Designing a minibinder for UDP-4-amino-4,6-dideoxy-N-acetyl-beta-L-altrosamine N-acetyltransferase

The target is UDP-4-amino-4,6-dideoxy-N-acetyl-beta-L-altrosamine N-acetyltransferase from Eubacteriales.

Target sequence: MTEQLKIDLGPVYLRPITLEDTENIVKWRNTDRVRKNFIYQKPFTKEGHLAWMRDKVAAGEVVQFILCETEGDRPVGSVYFRDIDTGNKKAEYGIFIGEEDAAGKGYGTLAGRAAIQYAGSSLKLHKLMLRVFADNTAAVRSYEKAGFEKEALLRDEIKTGDGYRDLILMARLYPENR

Starting binder sequence: QKVERLDSDDRFPFFILAQRIYLSKLEKAKKKGDLEKIDRLFKEFKEALSKGDKKKVEELIKELESQ

In silico complex, binder last:
């Protein structure tokens, strides 16, 4: 009997991304709810995602998972570590819940806790950080519940169409990984 | 000799490594036949990994790397 490669979180699980996920990734990244909370605001394309897989994932600069509901095995979002820096033992965390009916169910907090554990035990990081818009208060709260702490406020960091938005830097440290 | 098996925690490093090799080889492939072979090998790798067959997983990584 085959056993699916996954990190089981109860109502959801994480599995590695594959090229078969490309259509979902493109759909999710272009959903207004998801896109407004990404620092990169331009429309997301299939070609852009394939370049990310070839240039970042293949180089080991990114490790990426798909978040799936356990019941029905439905893909609902994605979790990733980017800018993996083995010399400084650090990386940046990212997550999005792509399916609207999967938002607001605590899945982001569960995924964040799993990501914090994976970063420490599997990637052997000393520091996992993230950037989040200060006005995305739901995400900030979810990251705090997962175990990230606020580290800095970057005023007027990202130009948007009608003004500028602040970023909050959040981080988790792993003193056990020297 | 007993057949070595992988548990699910040990499978992630193998998958991450194989995926990196696969994506690199896929980009460099210039012939349709090479692309089909690379895709087949990665599919076989995923099947071997899901069964926890460590020996087959290692063999397929080496074969994929040689492409």
């Amino acid at each position: 009997m085959t056993e699916q490669l996954k990190i089981d979180l109860g109502p959801v699980y994480l599995r590695p991304i594959t090229l078969e996920d490309t259509e979902n990734i493109v759909k999710w990244r272009n959903t207004d709810r998801v896109r407004k909370n990404f620092i990169y605001q331009k429309p997301f394309t299939k070609e852009g995602h394939l370049a990310w897989m070839r240039d970042k994932v293949a180089a080991g600069e990114v490790v990426q998972f798909i978040l799936c509901e356990t019941e029905g095995d439905r893909p609902v979002g994605s979790v990733y570590f980017r800018d993996i820096d083995t010399g400084n033992k650090k990386a940046e965390y990212g997550i999005f819940i792509g399916e609207e009916d999967a938002a607001g169910k605590g899945y982001g907090t569960l995924a964040g806790r799993a990501a914090i554990q994976y970063a420490g035990s599997s990637l052997k990081l000393h520091k996992l950080m993230l950037r989040v818009f200060a006005d995305n208060t739901a995400a900030v709260r979810s990251y705090e519940k997962a175990g990230f702490e606020k580290e800095a406020l970057l005023r007027d960091e990202i130009k948007t169409g009608d003004g500028y938005r602040d970023l909050i830097l959040m981080a988790r440290l792993y003193p056990e990984n020297r | 000799q007993k057949v070595e098996r992988l548990d699910s925690d040990d499978r992630f490093p193998f998958f991450i490594l194989a995926q990196r090799i696969y994506l690199s080889k896929l980009e460099k492939a210039k012939k349709k036949g090479d692309l089909e072979k690379i895709d087949r090998l990665f599919k076989e790798f995923k099947e071997a990994l899901s069964k926890g067959d460590k020996k087959k997983v290692e063999e397929l990584i080496k074969e994929l790397e040689s492409q």

Every structure and every change in binding described here is computed, not measured.

1. Does mutating Y to L at position 22 make the binder less effective at binding the target? Yes, it is predicted to be less effective, and the starting design remains the running best. Y22, in the binder's first helix, only grazes the target's L19, yet with leucine there the binder cannot be placed with confidence. So faint a contact does not explain the loss.

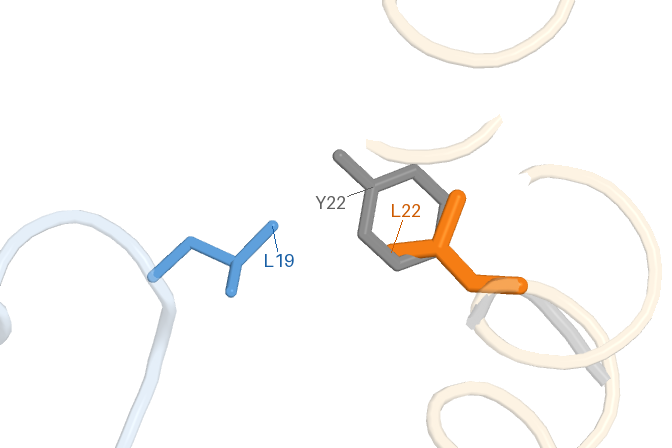
Y to L at binder position 22, overlaid on the earlier pose near target L19, with the old side chain gray, the new one orange and the target's residues blue. Only one of the repeated predictions is pictured each time, with dashes for its possible hydrogen bonds; the description keeps to bonds found in a majority of the models.

2. Would you expect F to L at position 12 to make a better or a worse binder? Neither; predicted binding stays comparable, and the mutation is not kept. F12, in the first helix, lies against the target's L5, K6, I7, P16 and F65, a largely hydrophobic patch. The smaller leucine holds on to I7, P16 and F65, while the binder's R11 leaves target L5 to pack and hydrogen-bond with target Q4. The patch apparently does not demand an aromatic ring.

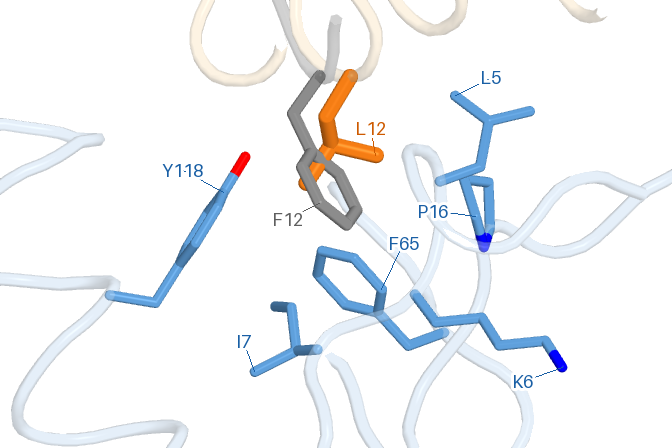
F to L at binder position 12, with target L5, K6, I7, P16, F65 and Y118.

3. Does binding get worse or better with F to S at position 12, F to Y at position 15 and S to N at position 50? Worse, the prediction says, and the variant is dropped. Beforehand, the binder's F12 covers its hydrophobic patch, F15 rests on target L5 and P16, and S50 in the second helix shares a backbone hydrogen bond with target E3. Afterward, no reliable pose emerges. A small, polar serine seems a poor cover for that patch, but these mutations cannot be judged separately here.

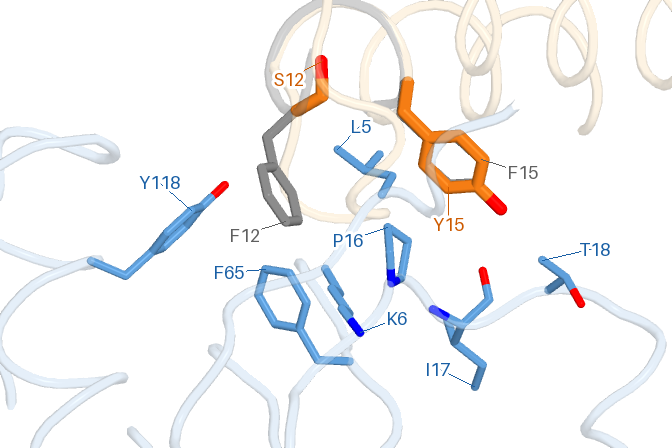
F to S at binder position 12 and F to Y at 15, overlaid on the earlier pose near target L5, P16 and F65.

4. Is a variant with F to I at position 12, R to M at position 20 and L to W at position 23 better, worse or the same as the running best? Worse, as computed, so it is set aside. In the running best, the binder's R20 packs against target A58 and G60 and hydrogen-bonds to the backbone of A58 and A59, while the binder's L23 nestles among target L19, M53, V57 and A58. The variant's placement is uncertain. Methionine cannot donate those bonds, tryptophan may crowd its site, and isoleucine may fit the patch at 12 poorly; any of these could contribute.

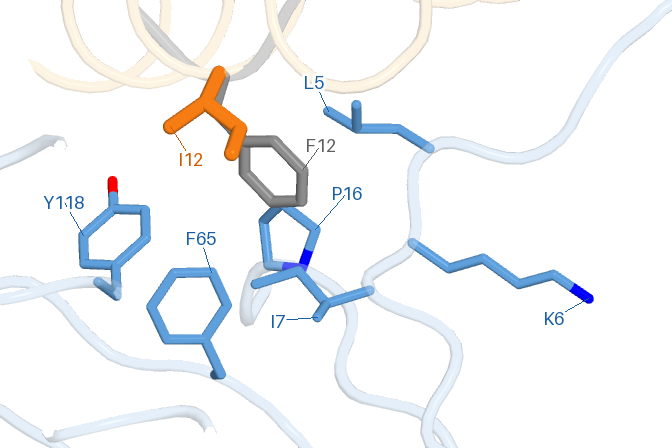
F to I at binder position 12, overlaid on the earlier pose near target L5, I7, P16 and F65.

5. Do R to Y at position 11, F to L at position 12 and F to L at position 15 together weaken the binder? Yes, binding is predicted to weaken, and none is carried forward. The original residues all touch target L5, and the binder's R11 also hydrogen-bonds to the backbone of target E3. The variant finds no convincing arrangement. Since leucine at 12 is tolerated alone, suspicion falls on the other mutations or on the combination.

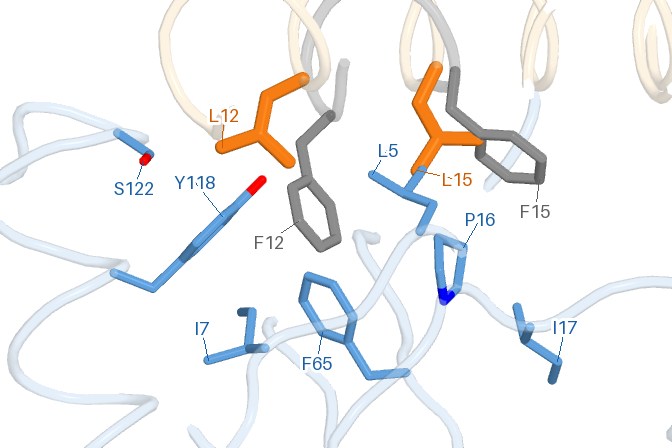
F to L at binder positions 12 and 15, overlaid on the earlier pose near target L5, I7, P16 and F65.

6. How would you assess F to M at position 12: a better binder or a worse one? A better one by prediction, and it becomes the running best. Methionine keeps the contacts with target L5, K6, I7, P16 and F65 and also reaches Y118, although the binder's R20 loses its hydrogen bond to the backbone of target A59. A long, flexible, nonpolar chain may follow this surface more closely than a rigid ring does.

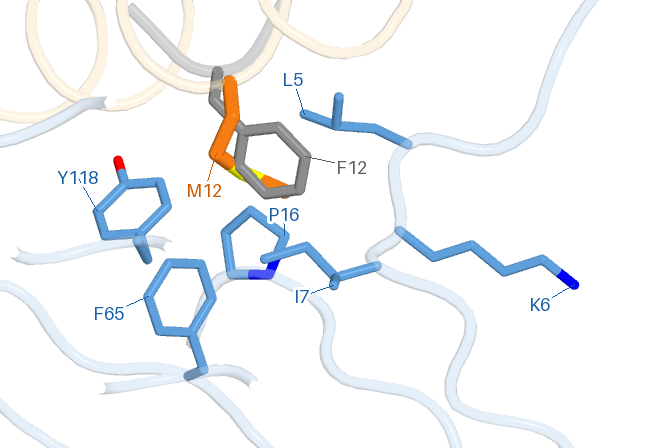
F to M at binder position 12, with target L5, K6, I7, P16, F65 and Y118.

7. Which way does binding go with F to V at position 15, I to L at position 16 and K to N at position 51? It is predicted to get far worse, and the variant is discarded. In the running best, the binder's F15 leans on target L5 and P16, its I16 meets target V63, and its K51 makes no lasting contact. No dependable complex forms in the variant's model. Valine may be too short to replace the ring at 15, though it is not tested alone.

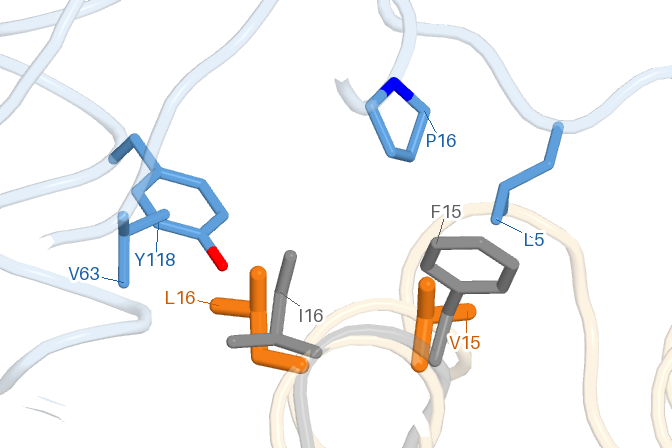
F to V at binder position 15 and I to L at 16, overlaid on the earlier pose near target L5, P16, V63 and Y118.

8. Is I to T at position 16 better, worse or the same for binding? Far worse in the prediction, so isoleucine stays. The binder's I16 packs against V63 on a target strand, and with threonine the binding pose becomes unclear. Threonine branches in the same way but is smaller and carries a hydroxyl, which suggests that this spot needs nonpolar bulk.

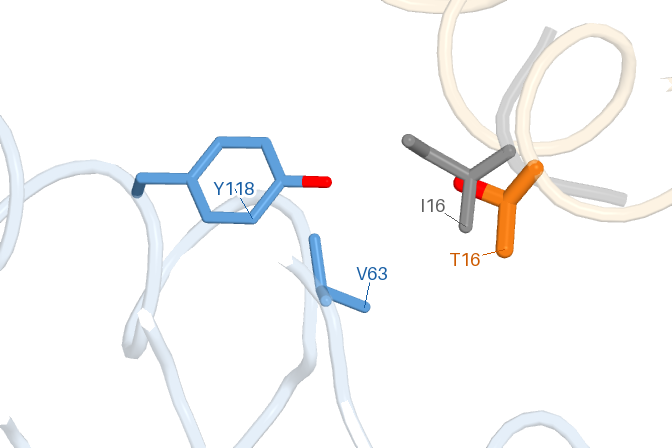
I to T at binder position 16, with target V63 and Y118.

9. Does Q to N at position 19 leave the binder less effective? Yes, less effective as modelled, and glutamine is retained. The binder's Q19 hydrogen-bonds to the backbone of I17 in a target loop, whereas the variant has no trustworthy pose. Asparagine offers the same amide on a chain one carbon shorter, so it probably cannot reach that fixed partner.

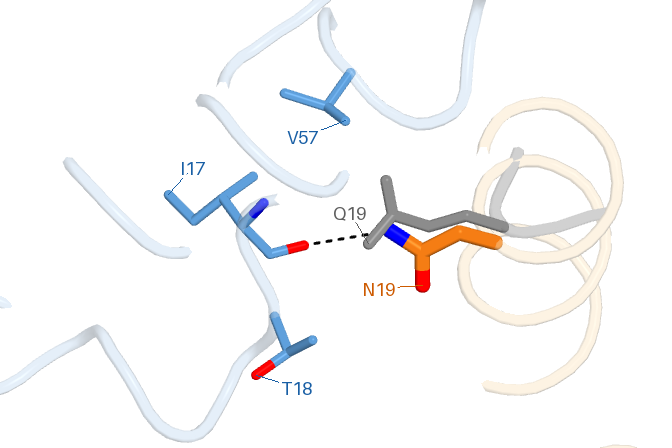
Q to N at binder position 19, with target I17, T18 and V57.

10. Should F to Y at position 15 give a better or a worse binder? A better one is predicted, and it joins M12 in the running best. Tyrosine rests on target L5 and P16 just as phenylalanine does, and a salt bridge between the binder's R11 and target E3 disappears, so the contacts do not account for the gain. Notice that this mutation also belongs to variant 3: a group that fares badly can contain a change that helps in another setting.

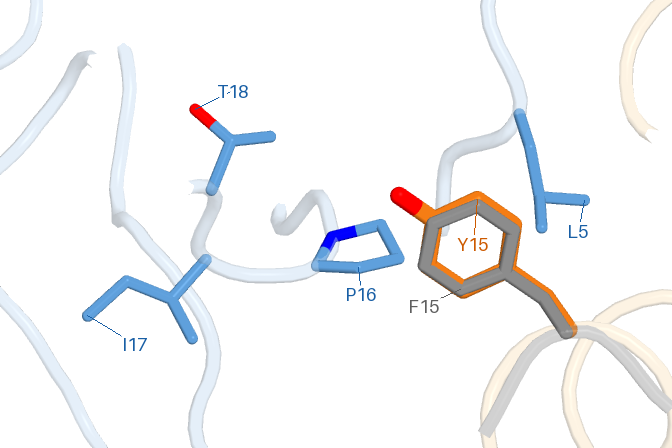
F to Y at binder position 15, with target L5, P16, I17 and T18.

11. Does binding worsen or improve with K to R at position 46? It worsens greatly, according to the prediction, and lysine stays. K46, in the binder's second helix, has no persistent contact with the target, and arginine preserves its charge. Even so, the variant cannot be positioned reliably, a result the contacts leave unexplained.

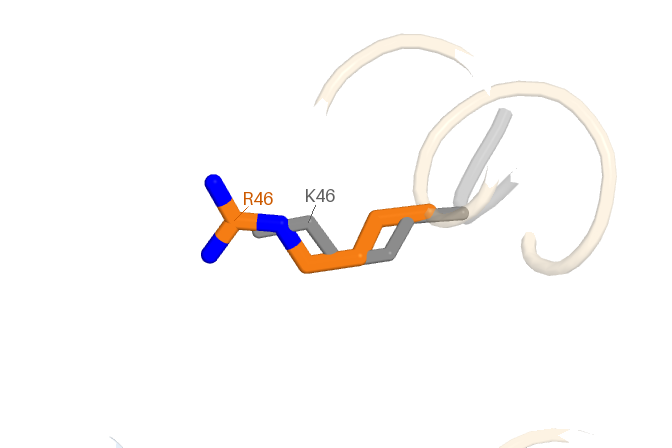
K to R at binder position 46, with no target residue near enough to be drawn.

12. Against the running best, is E to S at position 27 better, worse or the same? Better, as computed, and the mutation is carried forward. Both residues pack against R54 on a target helix, and the salt bridge from the binder's R11 to target E3 returns. In the starting design, E27 lies near the target's negatively charged D55, so a neutral serine may relieve some repulsion.

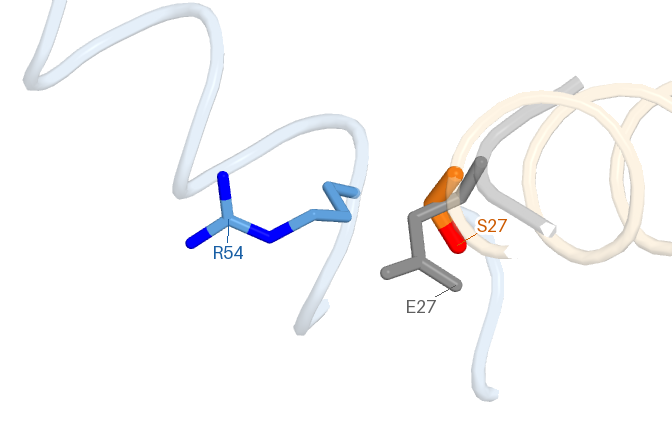
E to S at binder position 27, with target R54.

13. Do V to K at position 3, S to K at position 8 and I to F at position 16 make the binder less effective? No, it is predicted to be more effective, and all of them enter the running best. Binder position 3, in a loop, has no stable target contact before or after. The binder's S8 only brushes target E3, whereas K8 forms a salt bridge with it. At 16, phenylalanine extends the packing from target V63 to P16, Q64 and F65. Both the charge pairing and the broader packing could help, but this variant cannot divide the credit.

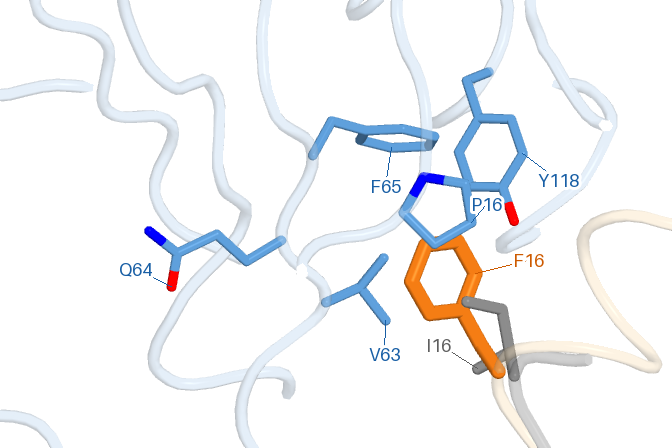
I to F at binder position 16, with target P16, V63, Q64, F65 and Y118.

14. Would D to Q at position 9 turn this into a better or a worse binder? Neither; it is expected to bind comparably and is not adopted. Either residue, in the binder's first helix, makes only glancing contact with target S122. The negative charge seems to matter little at this edge of the interface.

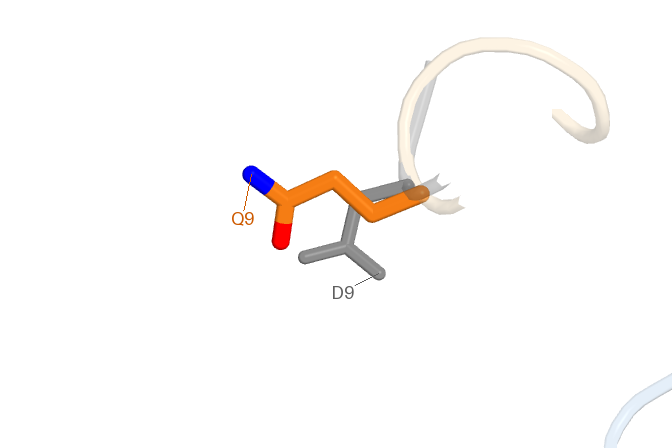
D to Q at binder position 9, with no target residue near enough to be drawn.

15. Does binding get worse or better with F to L at position 16? Most likely neither, going by the prediction, so the running best keeps phenylalanine. Leucine retains target P16 but gives up V63, Q64 and F65. The binder's M12 also loses target K6 and Y118, while its L49 gains target L5. The ring's extra contacts therefore appear dispensable, which cautions against crediting F16 alone for variant 13 or blaming L16 alone for variant 7.

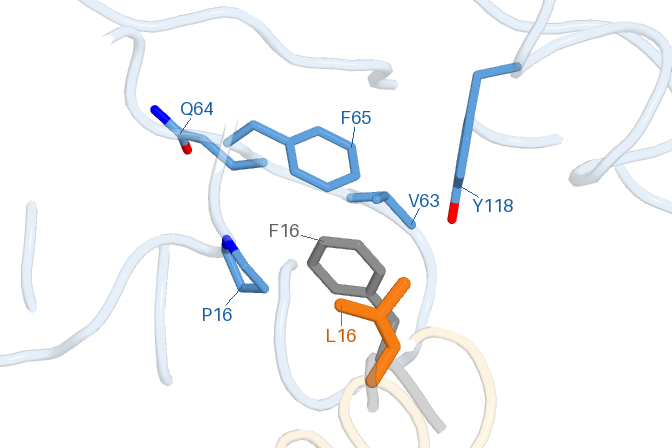
F to L at binder position 16, with target P16, V63, Q64, F65 and Y118.

The best design overall is variant 13, which carries K3, K8, M12, Y15, F16 and S27. It is predicted to bind far better than the starting design, with a confidently modelled interface.

Final binder sequence: QKKERLDKDDRMPFYFLAQRIYLSKLSKAKKKGDLEKIDRLFKEFKEALSKGDKKKVEELIKELESQ

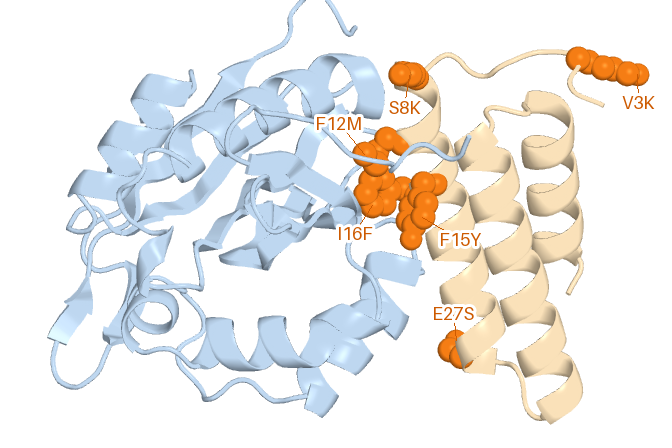
The whole final complex, with the target pale blue, the binder pale orange and the side chains that differ from the start as orange spheres.

What, then, does this target want? The predictions favor an interface carried by the binder's first helix, with a nonpolar center at positions 12, 15 and 16 facing the target's L5, I7, P16, V63 and F65. Methionine does best at 12, tyrosine at 15, and phenylalanine or leucine serves at 16. Around that center, they favor glutamine at 19 to reach the backbone of target I17, and a neutral serine at 27 beside target R54. The best design also has K8 paired with target E3, R20 on target A58 and G60, and L23 among target L19, M53, V57 and A58, though none of these positions is tested alone.

The predictions argue against a small polar residue at 16 or a shorter amide at 19 and, less firmly, against serine at 12 or a smaller side chain at 15. They also favor keeping the binder's Y22 and K46, since even mild substitutions there lower predicted binding despite little or no contact with the target.